A phenylalanine, with prolines and valines for neighbours, marked the patch of surface we are going to look at. It belonged to our target, a radical SAM-linked protein from Synergistales, or possibly one domain of it.

Here was the target: MIVRILYEKLGPVCFVPHVEMPTLFSRSMRRAGIRQTFTEGMSPHPKISLGPPLPVGVFSLCELADLWLDEEDPSCMDRLNDYLPEGLRVKRACRADGRSLSKSCDGAQYLLCFKVNEMSKAAAGILSSRVEKIGPSSVGKCLDVIMLKPYEASPAMFVKLLSSEGVISSWGDIRIVRTKLGRWDGHEVISLL

And here was the starting minibinder, 63 residues long: NKKEEAFDTYLYLVTKGDDREKLYEALKDVVELNKEDKDVRELSEKDIRIKSDVAFEMIMEMN

The two are predicted to dock like this:
Amino acid sequence: MIVRILYEKLGPVCFVPHVEMPTLFSRSMRRAGIRQTFTEGMSPHPKISLGPPLPVGVFSLCELADLWLDEEDPSCMDRLNDYLPEGLRVKRACRADGRSLSKSCDGAQYLLCFKVNEMSKAAAGILSSRVEKIGPSSVGKCLDVIMLKPYEASPAMFVKLLSSEGVISSWGDIRIVRTKLGRWDGHEVISLL
Amino acid sequence: NKKEEAFDTYLYLVTKGDDREKLYEALKDVVELNKEDKDVRELSEKDIRIKSDVAFEMIMEMN
Repeated sequence: MIVRILYEKLGPVCFVPHVEMPTLFSRSMRRAGIRQTFTEGMSPHPKISLGPPLPVGVFSLCELADLWLDEEDPSCMDRLNDYLPEGLRVKRACRADGRSLSKSCDGAQYLLCFKVNEMSKAAAGILSSRVEKIGPSSVGKCLDVIMLKPYEASPAMFVKLLSSEGVISSWGDIRIVRTKLGRWDGHEVISLL
Repeated sequence: NKKEEAFDTYLYLVTKGDDREKLYEALKDVVELNKEDKDVRELSEKDIRIKSDVAFEMIMEMN
């Protein structure tokens, strides 16, 4: 069975690199007694497919992964949460529909939070020609941003561009949260789960 | 292996640690062992220090 999960990555665990997530999930699944499907060949390993890369230090409410399991029901993911580090939690789980994450996921939404309103206004001016949509958030000092093709377009671009334009000095001057991930329908990002 | 050990050390320190320098060294080790990833490879030591300081502040706020 292929289980698609939607999980959050919050708090200090957001500094664990994206490429380490398969190892983290496999260890936690082993502790939970969840059986994984392994690859064939001389060096078998658990079969896991990740969603788009998430830079070290970016928070997310909406990360995606596909897990190949020797289980009968996606509800086994409820047990997994008891063995995940604080800040990681599977929010939803379902049987995958057979389409890969890379072919299904072409839009992402972010919240960009700054120390003062002046920074957020300057950032909006600079980013407006580089993203699909941008506007002030109802949360003060923050912007809601839609940027397409998240497998090709990293939110690290926000930091690089805003630093080069002098709006921020470093990663310490901005908080980035991925708030939606899924299919772009021409108007909004639709969650895959 | 060495990646798993570095990963385990970092996870322990984010939940139980109260040592800023140990957290920095642990995050640095995790990053160095994953340099094949382009996004990780582009992180400077200054970037790693800033990120570990943010992580430490989060840990202290969580009590």

Every structure and outcome that follows was predicted by a model, and none was tested experimentally. Each mutant was made from the best binder so far, which I will call the reference, and compared with it. Mutations were always in the binder.

## Mutant 1: Lys51→Leu

We began in helix 4, where a lysine gave way to an uncharged leucine. The starting design could not be placed reliably on the target, so I cannot tell you what Lys51 touched. The binder bearing Lys51→Leu was predicted to engage the target less tightly than the reference. Its placement was also uncertain, leaving no contacts to explain why.

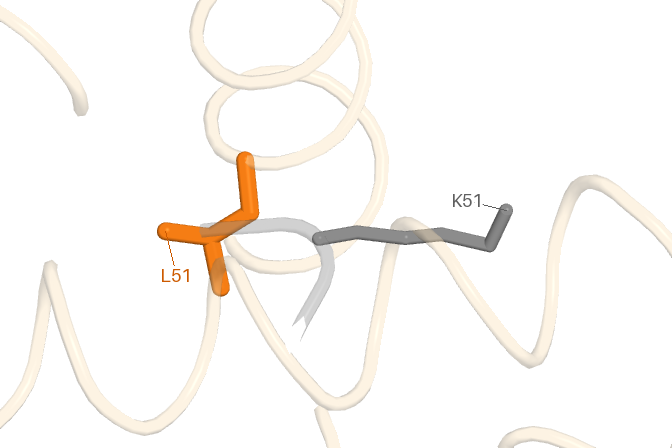
Lys51→Leu, old side chain gray and new orange, with the old binder laid onto the new pose and no target residue (blue elsewhere) close enough to draw. Each close-up shows one of several predicted models, with close polar atoms joined by dashes; some don't hold up in repeat predictions, and the text doesn't count them.

## Mutant 2: Asp8→Leu

In helix 1, leucine replaced an aspartate whose partners were likewise unknown. After Asp8→Leu, the predicted affinity was lower. The negative charge may have been useful, but without a dependable pose that remained a guess.

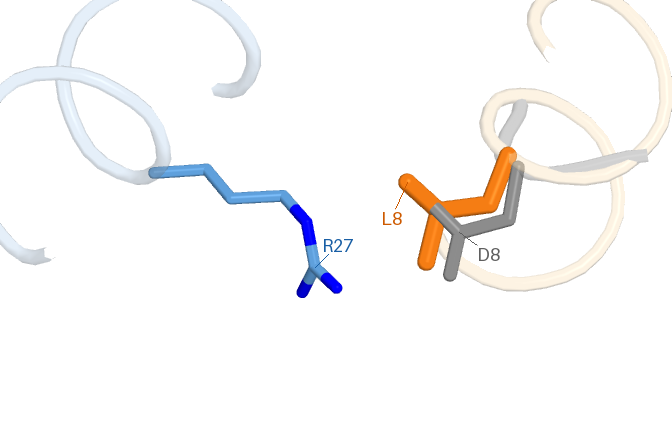
Asp8→Leu, shown with target Arg27.

## Mutant 3: Asp39→Glu, Val40→Arg, Ala55→Gly

This mutant lengthened an acid and added a positive charge in helix 3, and removed a methyl group in helix 4. None of the old residues had known contacts. Against the reference, the trio came out weaker in the prediction. The pose stayed unresolved, and no single mutation could take the blame.

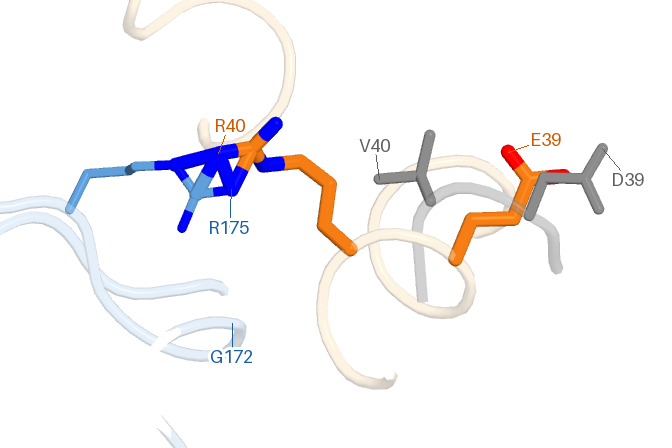
Val40→Arg and Asp39→Glu with target Gly172 and Arg175, the old binder laid onto the new pose.

## Mutant 4: Met62→Ala

Near the end of helix 4, a methionine with no established partners was trimmed to alanine. The bottom line on Met62→Ala was that predicted binding hardly changed. Again there was no trustworthy interface to inspect, and the starting design remained the reference.

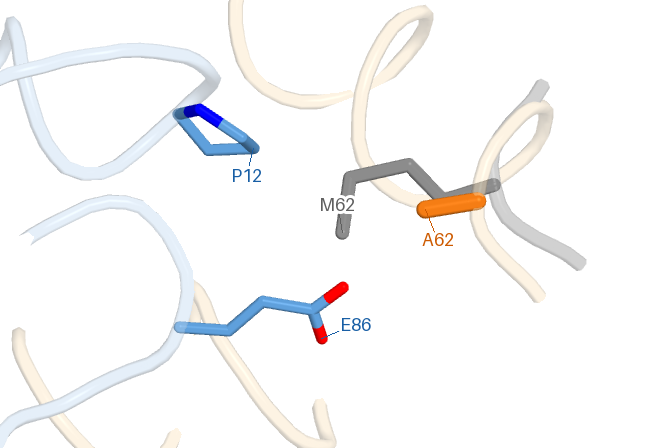
Met62→Ala, shown with target Pro12 and Glu86.

## Mutant 5: Val40→Leu

Back in helix 3, Val40, its contacts still unknown, grew by one carbon. Under Val40→Leu, modelled binding was better. The binder now took up a well-defined position, with Leu40 resting against target Pro17. Leucine reaches farther than valine and suits a helix better, and either property could have helped. This mutant became the reference.

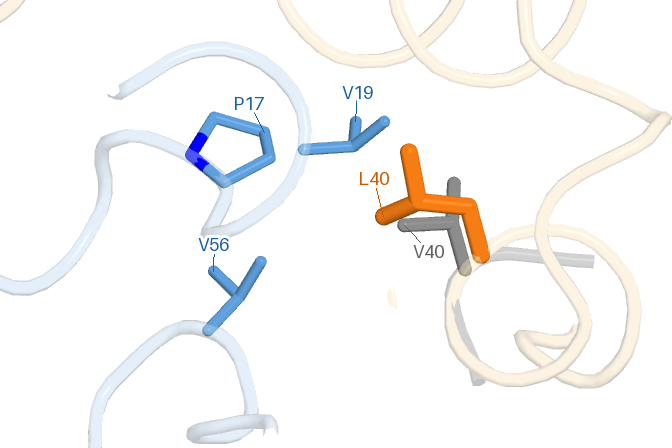
Val40→Leu, shown with target Pro17, Val19 and Val56.

## Mutant 6: Met58→Ile

Met58, in helix 4, lay against target Gly11, Pro12, Phe15 and Phe59. With isoleucine there, the binder was predicted to hold the target far less tightly than the reference did. It could no longer be placed with confidence. Perhaps flexible methionine fitted among those rings in a way that a shorter, branched side chain could not.

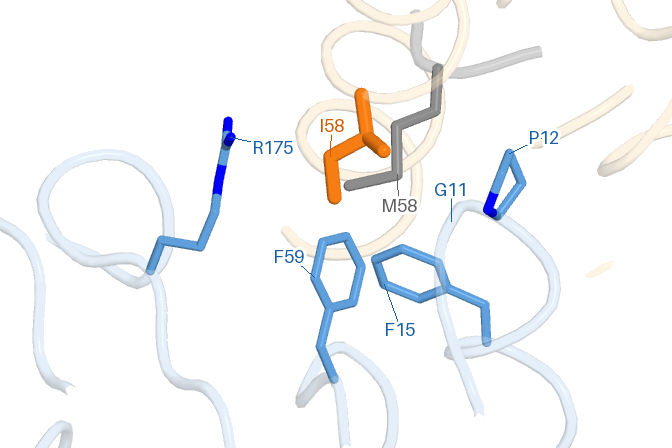
Met58→Ile, shown with target Gly11, Pro12, Phe15 and Phe59.

## Mutant 7: Lys51→Tyr

In the reference, Lys51 ran alongside target Phe15, Val56 and Trp171 and hydrogen-bonded to the backbone of that valine. After Lys51→Tyr, the computed affinity was lower, and the pose became uncertain. Lysine offers a slender nonpolar stem with a charged hydrogen-bond donor at its tip. Both tyrosine and the earlier leucine lacked that combination, which plausibly explained their results.

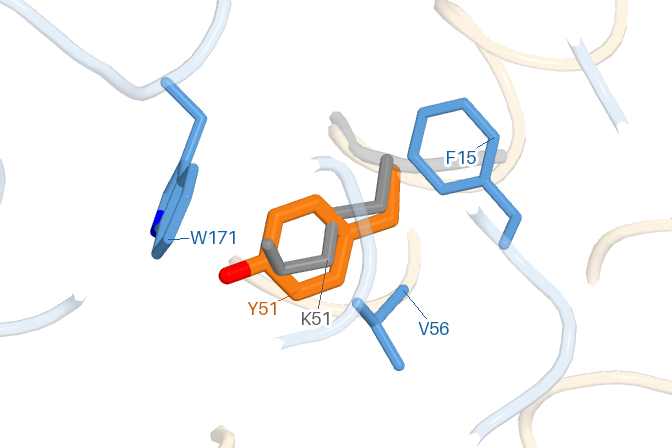
Lys51→Tyr, shown with target Phe15, Val56 and Trp171.

## Mutant 8: Asn34→Asp

Asn34, in a binder loop, made a hydrogen bond to target Glu20. Set against the reference, Asn34→Asp was predicted to be far weaker, and no reliable pose emerged. The two side chains have nearly the same shape, so the likely cause was chemical: a hydrogen-bond donor had become a negative charge facing another negative charge.

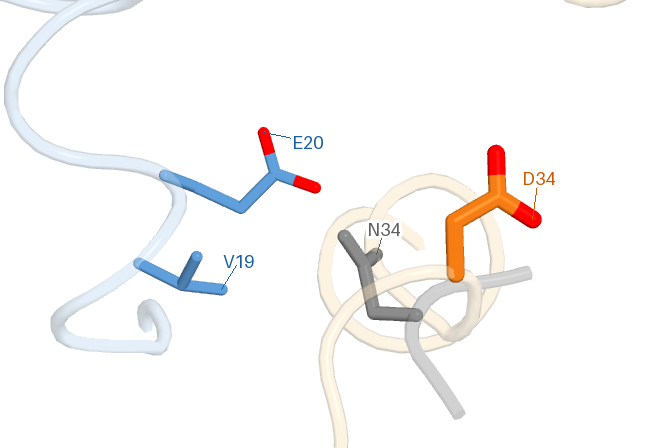
Asn34→Asp with target Val19 and Glu20, the mutant laid onto the earlier design's pose.

## Mutant 9: Glu4→Ile, Val14→Leu, Leu27→Phe

In helix 1, Glu4 only grazed target Arg27, while Val14 sat against target Pro12. The binder's Leu27, in helix 2, had no consistent partner on the target. The bottom line on these three mutations was greatly improved binding in the model.

Ile4 still just brushed target Arg27, but Leu14 now met target Phe15 and Val16, and Phe27 reached target Val56. Fuller coverage of this nonpolar surface probably helped, though I cannot divide the credit. All three were carried into the new reference.

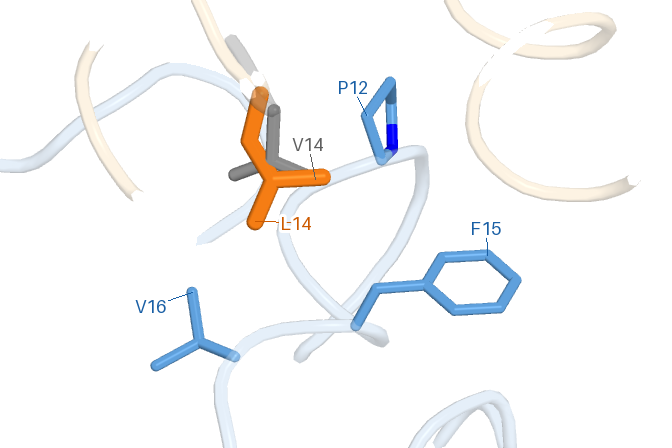
Val14→Leu, shown with target Pro12, Phe15 and Val16.

## Mutant 10: Glu57→Asp

Glu57, in helix 4, made no lasting contact with the target. Under Glu57→Asp, predicted binding was essentially unaffected. The aspartate found no steady partner either, so shortening this acid presumably left the interface alone. The reference kept its glutamate.

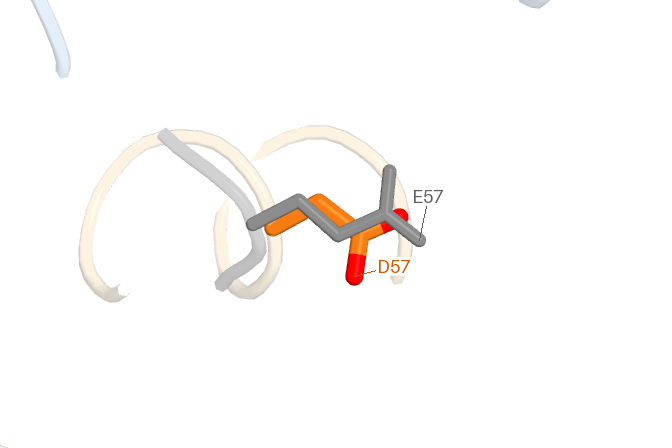
Glu57→Asp, with no target residue near enough to draw.

## Mutant 11: Ala55→Ile, Met58→Trp, Ile59→Phe

Here three residues of helix 4 grew together. Ala55 had touched target Phe15, Ile59 target Pro12, and Met58 both of those plus target Gly11 and Phe59. The binder bearing all three mutations was expected to engage the target far less tightly than the reference. It lost its defined pose. The added bulk may have crowded a close-fitting surface, although the individual effects could not be separated.

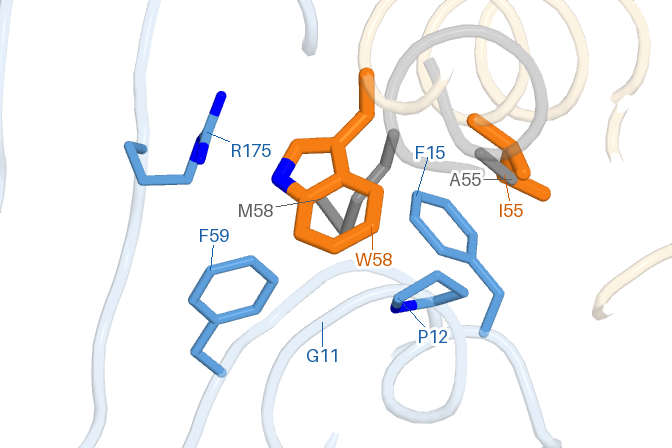
Met58→Trp and Ala55→Ile, shown with target Gly11, Pro12, Phe15 and Phe59.

## Mutant 12: Ala55→Phe

This time Ala55, with its methyl group against target Phe15, changed alone. After Ala55→Phe, the predicted affinity was much lower.

The new ring touched target Phe15, Val56 and Gly57, but look at its neighbours. Binder Val54 left target Phe15 for Gly172, Met58 traded target Gly11 and Pro12 for Arg175, and Ile59 picked up target Phe15. My reading is that the ring pushed helix 4 out of its seat. A residue can gain contacts while the interface as a whole suffers.

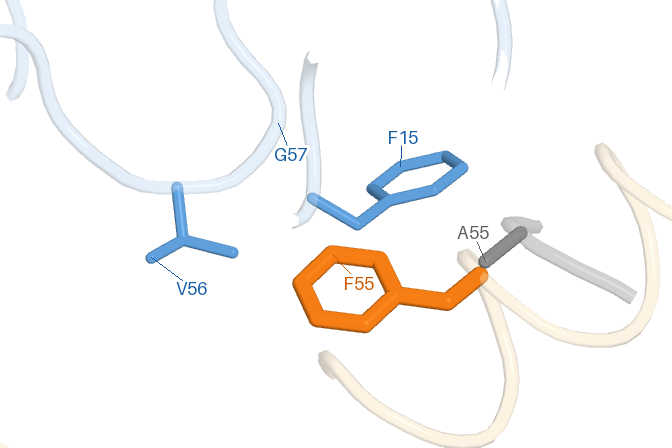
Ala55→Phe, shown with target Phe15, Val56 and Gly57.

## Mutant 13: Phe7→Met

In helix 1, Phe7 spread across target Val16, Glu20, Thr23 and Leu24. Compared with the reference, Phe7→Met was roughly equivalent in predicted binding. Of those partners methionine kept only Glu20, while binder Ile50 gained a contact with target Ser170. That may have compensated, but the contacts did not fully explain the tolerance. Phe7 stayed.

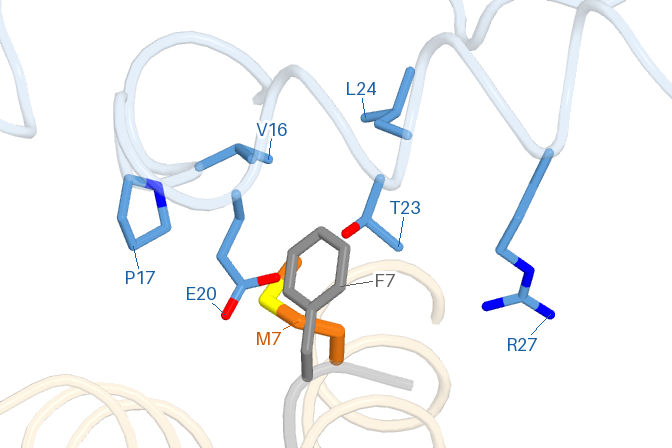
Phe7→Met, shown with target Val16, Glu20, Thr23 and Leu24.

## Mutant 14: Ile4→Val, Phe27→Leu, Asp37→Glu

Ile4 had skimmed target Arg27, Phe27 had leaned on target Val56, and the loop residue Asp37 had rested against target Val19. For these three mutations together, the verdict was much poorer predicted binding, with no dependable pose. Losing the ring at binder position 27 was one plausible cause and lengthening the loop's acid another, but neither was tested alone.

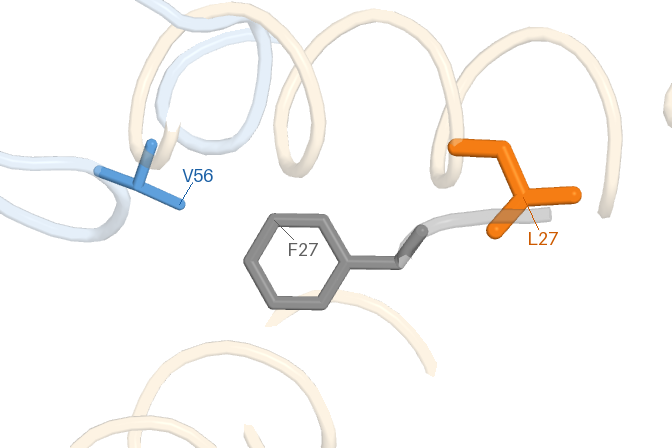
Phe27→Leu with target Val56, the mutant laid onto the earlier design's pose.

## Mutant 15: Phe7→Val, Asp39→Ile, Lys51→Leu

Phe7 had covered target Val16, Glu20, Thr23 and Leu24, and Asp39 had touched target Pro55. Lys51 had bonded to the backbone of target Val56 and lain against target Trp171. Under these mutations, computed binding was far worse.

Val7 kept only target Glu20, Ile39 shifted to target Pro53, and Leu51 retained target Trp171 without the hydrogen bond. Elsewhere, binder Lys3 formed a salt bridge with target Glu20, and binder Leu11 and Ile50 reached target Pro85 and Ser170, respectively. The lost hydrogen bond may have mattered, in keeping with the earlier Lys51 mutants, but the other mutations could also have contributed.

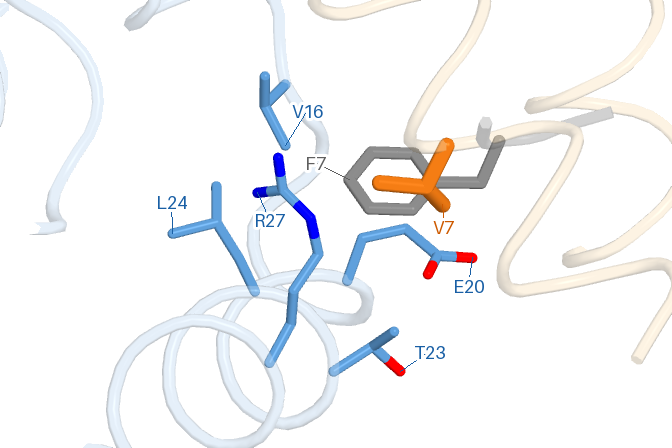
Phe7→Val, shown with target Val16, Glu20, Thr23 and Leu24.

## Mutant 16: Val54→Leu

Val54, in helix 4, touched target Phe15. The binder bearing Val54→Leu was predicted to engage the target more tightly than the reference. Leucine kept that contact and extended to target Trp171 and Gly172, probably burying nonpolar surface that valine could not reach. This mutant became the reference.

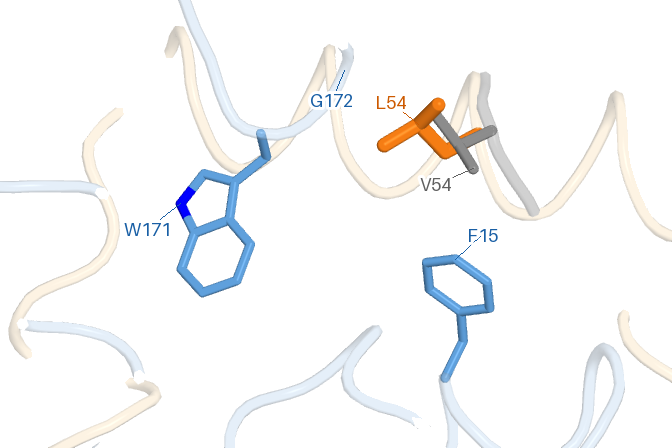
Val54→Leu, shown with target Phe15, Trp171 and Gly172.

## Mutant 17: Phe7→Trp, Leu11→Met, Lys51→Phe

Phe7 still covered target Val16, Glu20, Thr23 and Leu24, while Leu11, a helical turn along, just grazed target Val16 and Leu24. Lys51 lay against target Val56 and Trp171, its backbone hydrogen bond intact. After the three mutations, the modelled affinity was far lower.

Trp7 kept the same partners, Met11 settled on target Val16, and Phe51 touched target Phe15, Val56, Gly57 and Trp171 but could not make the hydrogen bond. Binder Leu14 slipped from target Phe15 and Val16 to Pro12, and Leu54 lost target Trp171. Meanwhile, binder Val30 met target Pro17 and Asp39 hydrogen-bonded to target Ser154. I suspect the missing lysine bond and disturbed leucines outweighed those gains, though no mutation was isolated.

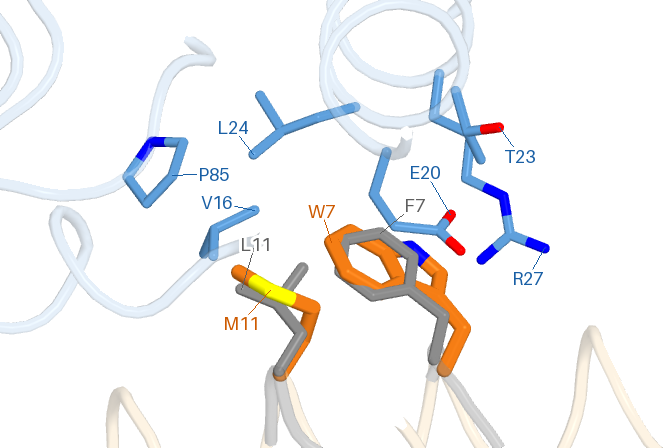
Phe7→Trp and Leu11→Met, shown with target Val16, Glu20, Thr23, Leu24, Arg27 and Pro85.

## The design and its target

The best design overall was mutant 16, predicted to bind far better than the start, with a confidently modelled interface. It carried Glu4→Ile, Val14→Leu, Leu27→Phe, Val40→Leu and Val54→Leu.

Its sequence was: NKKIEAFDTYLYLLTKGDDREKLYEAFKDVVELNKEDKDLRELSEKDIRIKSDLAFEMIMEMN

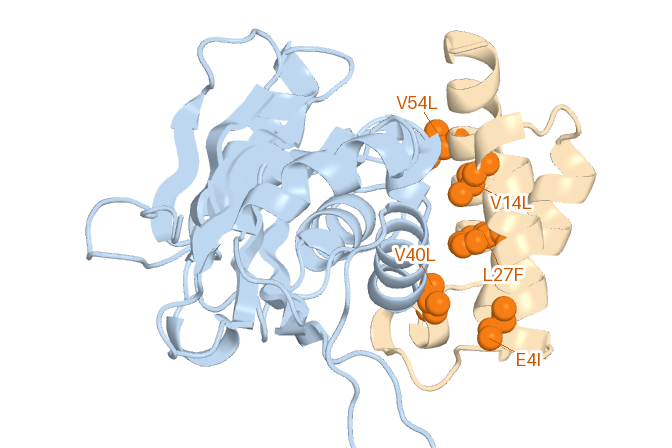
The final complex, target pale blue and binder pale orange, with side chains that differ from the start as orange spheres.

So what did this target want? The predictions favored a fitted nonpolar surface around target Phe15 and Pro12, built from binder Leu14, Leu54, a small Ala55, a flexible Met58 and Ile59. Binder Tyr10 both touched target Phe15 and hydrogen-bonded to its backbone. Nearby, they favored Leu40 against target Pro17 and Phe27 against target Val56, although Phe27 and Leu14 were only tested alongside other mutations. Binder position 7 accepted phenylalanine or methionine.

They also favored specific polar partners: binder Lys51 bonding to the backbone of target Val56, Asn34 bonding to target Glu20, and Asp8, which in the final model formed a salt bridge with target Arg27. Binder Asp39 also bonded to the backbone of target Val56, and Glu42 paired with target Lys160, but neither was probed alone.

What they disfavored in the binder was bulk at position 55, isoleucine at 58, a negative charge at 34, and trading the charges at 8 and 51 for nonpolar or aromatic side chains. On this surface, the predictions favored modestly longer nonpolar side chains where there was room, with the polar contacts left in place.